Client: The target is a Saposin B-type domain-containing protein from Ovalentaria.

Target sequence: FNPVCTLCMLFIKKLEALLPQNMTEDTIIKVMDEVCHLLPKSYKDQCDDFVEKYGAQIVEFLMSSAAPYTICSLLHLCLFEEKPAEGWSHVSYKQIWSFV

Starting nanobody: QVQLQESGGGLVQAGGSLRLSCAASGNTFRILTTGWYRQAPGKEREFVASIKKSGRTNYADSVKGRFTISRDNAKNTVYLQMNSLKPEDTAVYYCAVRVIEVGRRPGTYQYWGQGTQVTVSS

Here is the predicted structure of the unmutated complex.
Amino acid sequence: FNPVCTLCMLFIKKLEALLPQNMTEDTIIKVMDEVCHLLPKSYKDQCDDFVEKYGAQIVEFLMSSAAPYTICSLLHLCLFEEKPAEGWSHVSYKQIWSFV
Amino acid sequence: QVQLQESGGGLVQAGGSLRLSCAASGNTFRILTTGWYRQAPGKEREFVASIKKSGRTNYADSVKGRFTISRDNAKNTVYLQMNSLKPEDTAVYYCAVRVIEVGRRPGTYQYWGQGTQVTVSS
Repeated sequence: FNPVCTLCMLFIKKLEALLPQNMTEDTIIKVMDEVCHLLPKSYKDQCDDFVEKYGAQIVEFLMSSAAPYTICSLLHLCLFEEKPAEGWSHVSYKQIWSFV
Repeated sequence: QVQLQESGGGLVQAGGSLRLSCAASGNTFRILTTGWYRQAPGKEREFVASIKKSGRTNYADSVKGRFTISRDNAKNTVYLQMNSLKPEDTAVYYCAVRVIEVGRRPGTYQYWGQGTQVTVSS
């Protein structure tokens, strides 16, 4: 796995678990502040940089009702292909999301 | 919005010490990085030090070992401890913050204080 993709999926998974029903820009940002503290210590410095670089885009996607499991693909940090002709050997983005 | 208020500047003799404070108010939960910059007369504003939300710090080479940046989260205040001051440290010192803000360029400081004068006499 790409390290940036892995960090993104860990971050968004933790974020999804904490998101309130009534999502505003401010409430999303407050929850994002907590997420870096919940990640393993080895990710702390990387999490700072990740939020600084991608945080505003993540807020924007959530405010536009993007499904959380799609955000890392929308940021172009996780690349998942579906090969329609090969259906049975293809691992979908949802299946990879569940591993993280 | 975030508002920043610097304090602690003044006149000090070479070799002396000062502690600058940057108190933040408003939407402080948005703050990602707090930085100190300085500007001497006739020169461009230059980076001095920064502290990220995680506590990770960065320093300009010219101040490493002499200046220390720290943060008190309970007071929403960032400090710059300046030791072994030299006349070339004379400048107006500004604090600034990078925040999460939709529609703004990442990596730019969006809110700046008014500045506090530091004068180091020989």

Consultant: Every structure and binding change here is a computed prediction, not an observation.

Client: Numbering sequentially along each chain, what does R98→I/E101→P/V102→I do in the nanobody's CDR3?

Consultant: R98 forms a salt bridge with target E52, E101 grazes target A56, and V102 rests against target E25, V59 and E60. The design ranks far lower, with no reliable placement on the target. Proline may distort the loop, though its effect is not isolated.

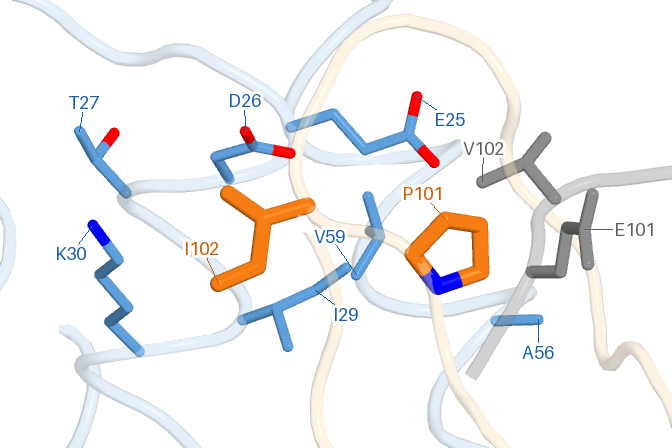
V102→I and E101→P overlaid on the parent's pose near target E25, A56 and V59, with old side chains gray, new ones orange and target residues blue. Throughout, dashed lines are the polar contacts of just the one model drawn; a bond that most other predictions lack is treated as absent in the text.

Client: What about F29→P/R30→G/P106→I?

Consultant: In CDR1, F29 lies against target D26, I29 and K30, while R30 pairs with target E25 and D26. P106 skims target E52 and K53. Predicted binding is far weaker, and the binding geometry is uncertain. Removing an aromatic ring and a positive charge plausibly loosens CDR1's grip.

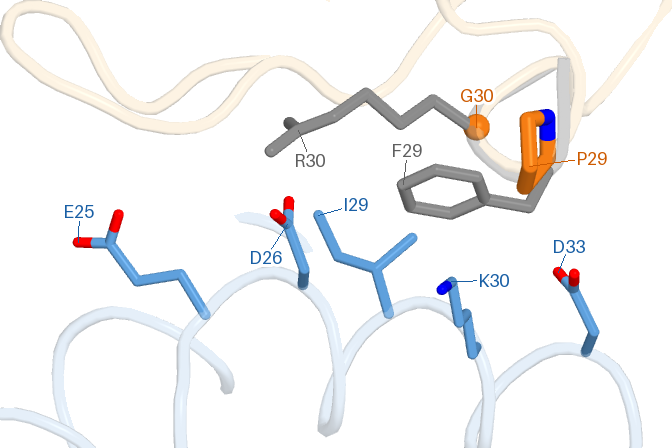
F29→P and R30→G beside target E25, D26, I29 and K30.

Client: And T33→G/R98→N/R105→N?

Consultant: T33 brushes target E52, R98 has its salt bridge there, and R105 makes no lasting contact. This design is predicted to bind better and becomes the parent sequence. N98 only grazes target E52, and G33 and N105 have no steady partners. Elsewhere, binder L32, G103 and P106 gain contacts with target V51, E60 and A56 respectively, while R30 loses target E25 and V102 loses target E60. The loops may settle more favorably, but no single swap can take the credit.

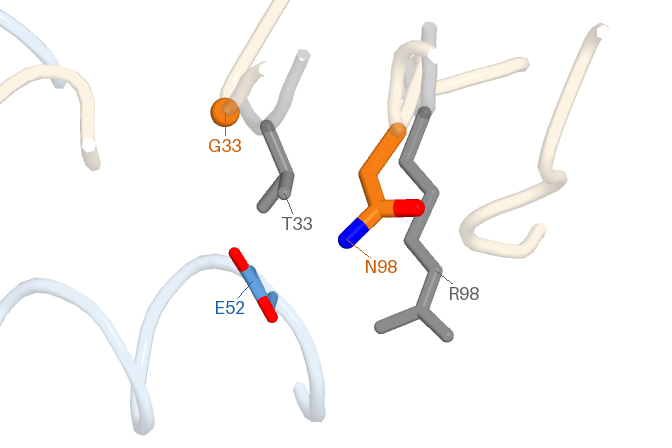
R98→N and T33→G with target E52.

Client: How does F29→L/R30→K/L32→M fare?

Consultant: F29 covers target D26, I29 and K30, R30 pairs with target D26, and L32 sits against target V51 and E52. Predicted binding is reduced. L29 misses target I29, K30 on the binder lacks the salt bridge, and M32 misses target V51. These losses seem to outweigh gains elsewhere, including a hydrogen bond from N98 to target E52.

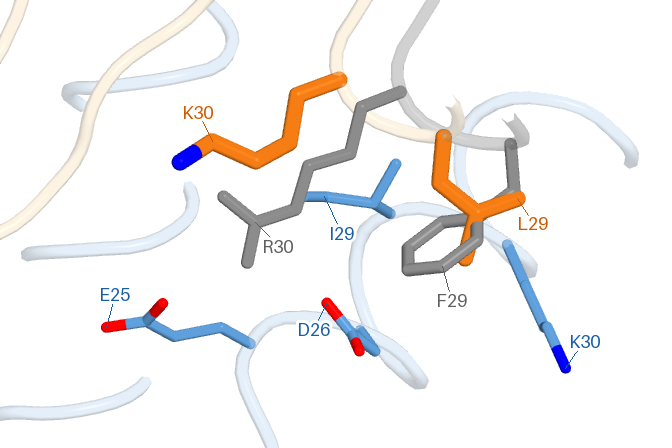
F29→L and R30→K near target D26, I29 and K30.

Client: What happens with F29→K/K53→Y/V102→H?

Consultant: F29 lies over target I29 and its neighbors, K53 in CDR2 pairs with target D33, and V102 meets target E25, A56 and V59. The combination is computed to be highly unfavorable. No dependable pose emerges, perhaps because two nonpolar side chains and a salt bridge go at once.

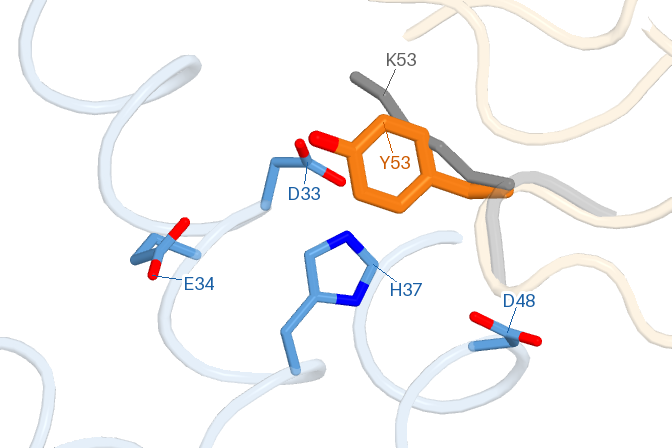
K53→Y overlaid on the parent's pose near target D33, E34, H37 and D48.

Client: And R30→N/G103→T/G107→V?

Consultant: R30 pairs with target D26, the G103 backbone hydrogen-bonds to target E60, and G107 skims target A56. This ranks much lower, without a trustworthy pose. Neutral asparagine cannot keep the salt bridge, and branched residues may restrict CDR3.

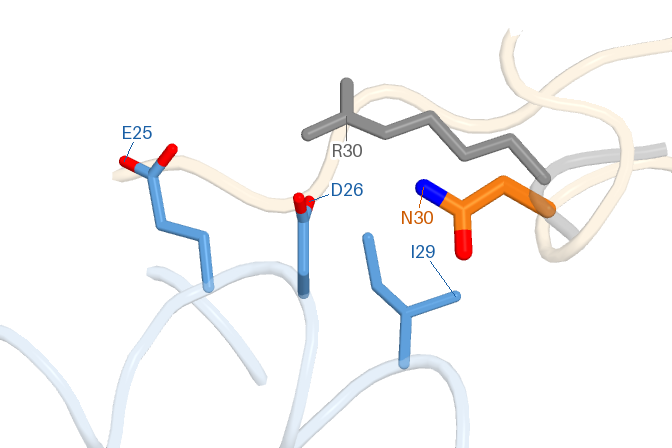
R30→N overlaid on the parent's pose beside target E25, D26 and I29.

Client: What of F29→Y/V102→A/G107→L?

Consultant: F29 contacts target D26, I29 and K30, V102 contacts target E25, A56 and V59, and G107 lies at the edge of target A56. Predicted binding is greatly reduced, and the new contacts are unresolved. Alanine may leave a gap, or the added hydroxyl and leucine may fit poorly.

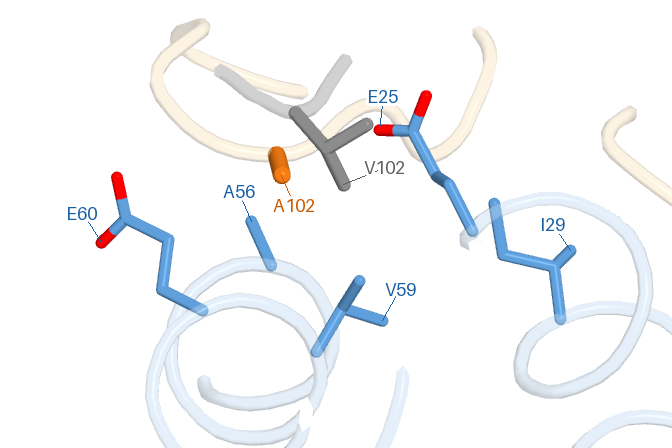
V102→A among target E25, A56 and V59.

Client: How about V102→I/G103→Y/G107→N?

Consultant: V102 and G107 have those same contacts, and G103 bonds to target E60. Predicted binding is essentially unchanged, so the parent sequence stays. I102 keeps valine's partners and adds target E60, Y103 loses the backbone bond, and N107 still grazes target A56. R30 regains its salt bridge with target E25, so gains may offset the loss.

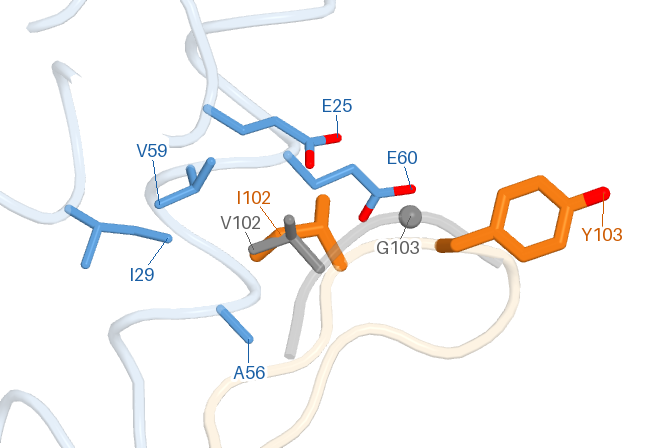
V102→I and G103→Y near target E25, A56, V59 and E60.

Client: What does L32→Y/N98→D/I100→T do?

Consultant: L32 touches target V51 and E52, N98 brushes that same glutamate, and I100 nestles against target I29, G55 and A56. The design is predicted to bind far worse and cannot be placed reliably. Threonine brings polarity to a nonpolar patch, aspartate may repel target E52, and tyrosine may crowd its site.

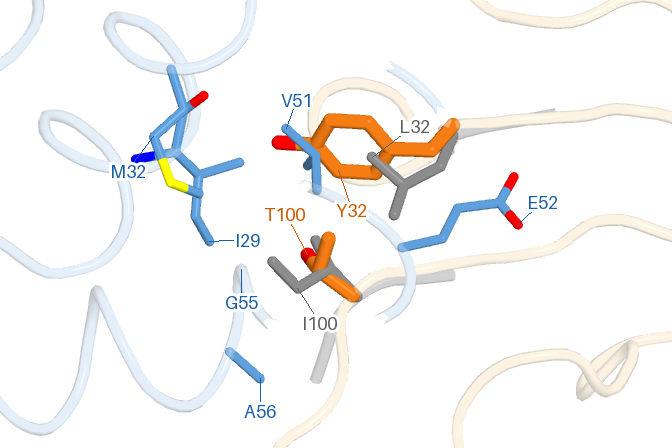
I100→T and L32→Y overlaid on the parent's pose near target I29, V51, E52, G55 and A56.

Client: And L32→M/S54→P/I100→L?

Consultant: L32 and I100 sit as just described, and S54 hydrogen-bonds to target D48. It ranks about level and is not kept. M32 and L100 retain the same partners, suggesting that similar nonpolar side chains can fit. P54 leans on target D45 and D48 without the hydrogen bond, and contacts elsewhere are both gained and lost.

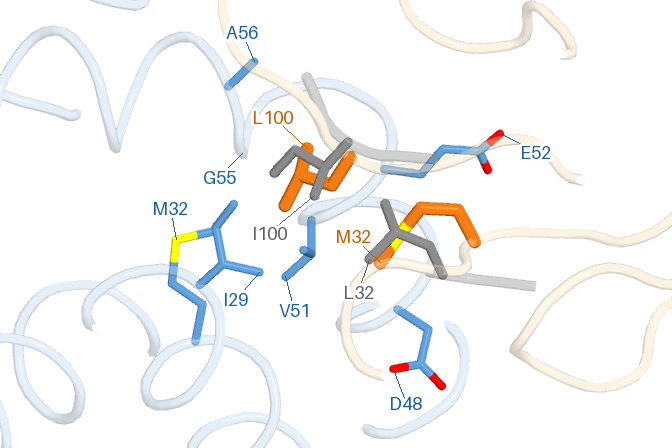
I100→L and L32→M with target I29, V51, E52, G55 and A56.

Client: What about N98→R/R104→G/P106→S?

Consultant: N98 hardly reaches target E52, R104 has no steady partner, and P106 rests on target A56 and E60. Predicted binding is about the same, leaving the parent sequence in place. R98 restores the salt bridge with target E52, and S106 hydrogen-bonds to target E60. The contacts do not explain why this brings no benefit.

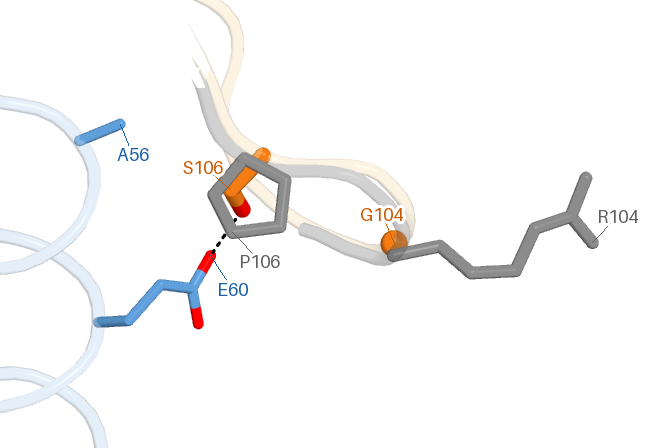
P106→S and R104→G near target A56 and E60.

Client: How does R30→L/K52→S/R56→I compare?

Consultant: Binder R30, K52 and R56 form salt bridges with target D26, E52 and D49 respectively. Predicted binding is much weaker, with no clear pose. Stripping three positive charges from a face that meets acidic helices is the likely cause.

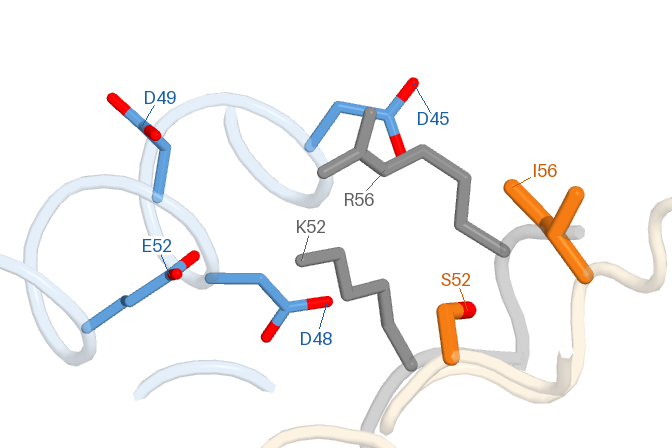
R56→I and K52→S beside target D45, D48, D49 and E52.

Client: And S54→R/N98→Y/I100→L?

Consultant: S54 bonds to target D48, N98 skims target E52, and I100 covers target I29, G55 and A56. Predicted binding is improved, and this becomes the parent sequence. R54 forms salt bridges with target D33 and D48, hydrogen-bonds to target H37 and the D33 backbone, and lies along target C36 and K44. Y98 has no steady contact, while L100 keeps isoleucine's partners. Arginine's long reach between two acids probably drives the gain, although it is not tested alone.

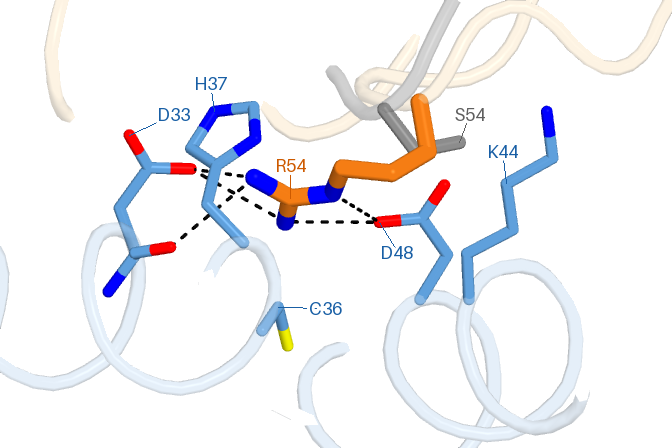
S54→R among target D33, C36, H37, K44 and D48.

Client: What comes of K53→R/R56→K/L100→M?

Consultant: K53 pairs with target D33, R56 pairs with target D49 and touches D45, and L100 occupies the nonpolar patch. The design ranks far lower. R53 keeps its bridge and M100 adds target M32, but K56 loses steady contact, and R54 lets go of target D33 and K44. Despite new salt bridges elsewhere, keeping the charge seems insufficient: lysine may be too short at 56, and R53 may compete with R54.

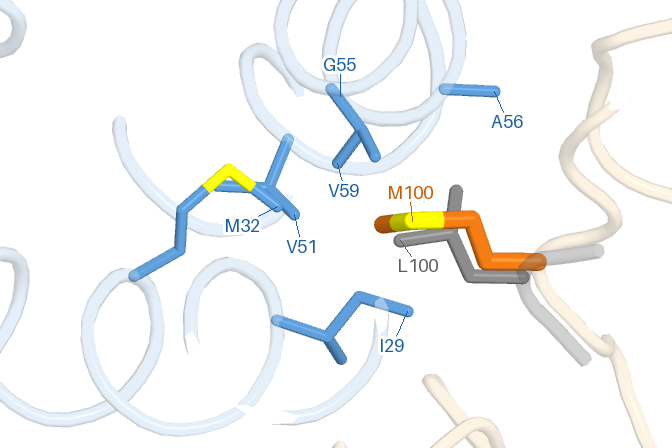
L100→M near target I29, M32, G55 and A56.

Client: What about K52→R/K53→R/R56→D?

Consultant: These residues pair with target E52, D33 and D49 respectively. The swaps are computed to be strongly unfavorable, and no pose is dependable. Aspartate at 56 would face target D45 and D49, making repulsion a likely contributor.

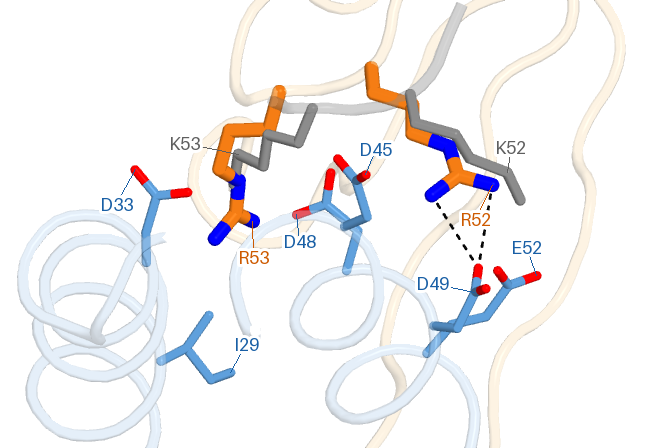
K52→R and K53→R with target D33, D48, D49 and E52.

Client: And L32→E/R54→Y/V102→T?

Consultant: L32 meets target V51 and E52, R54 spans target D33 and D48, and V102 now touches target E25, I29 and V59. This is predicted to bind much worse, with its placement uncertain. Tyrosine cannot replace arginine's salt bridges, glutamate may repel target E52, and threonine may weaken nonpolar packing.

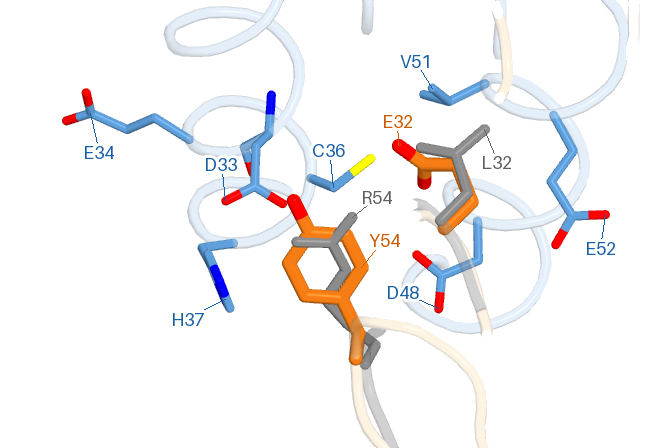
R54→Y and L32→E overlaid on the parent's pose near target D33, D48, V51 and E52.

Client: Which design is best overall?

Consultant: The one carrying T33→G/S54→R/R98→Y/I100→L/R105→N relative to the start. It ranks far higher than the starting nanobody, and its interface is modelled with confidence.

Final sequence: QVQLQESGGGLVQAGGSLRLSCAASGNTFRILGTGWYRQAPGKEREFVASIKKRGRTNYADSVKGRFTISRDNAKNTVYLQMNSLKPEDTAVYYCAVYVLEVGRNPGTYQYWGQGTQVTVSS

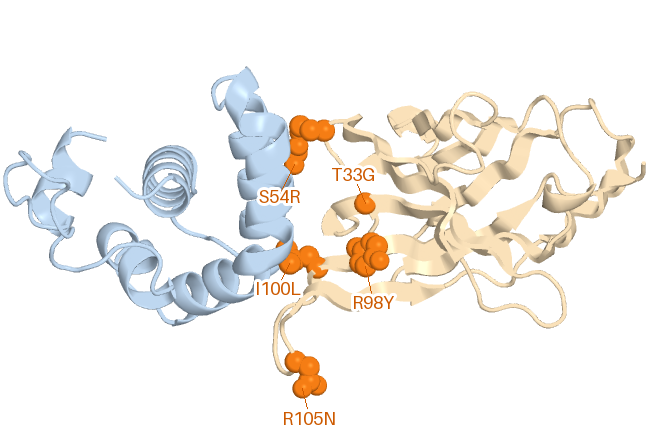
The final complex, with the target pale blue, the binder pale orange and side chains that differ from the start as orange spheres.

Client: So what does this target want from a binder?

Consultant: The predictions favor positive side chains facing its acidic helices: binder R30 at target D26, K52 at target E52, K53 at target D33, R54 between target D33 and D48, and R56 at target D49. They also favor nonpolar packing around target I29, V51, A56 and V59, supplied by phenylalanine at binder position 29, leucine or possibly methionine at 32, leucine or isoleucine at 100, and valine or isoleucine at 102. A salt bridge from binder position 98 appears dispensable.

Because the swaps come in groups, these preferences are inferences. The predictions argue against removing or reversing the key charges, putting polar residues at the packing positions, or assuming that lysine and arginine are interchangeable.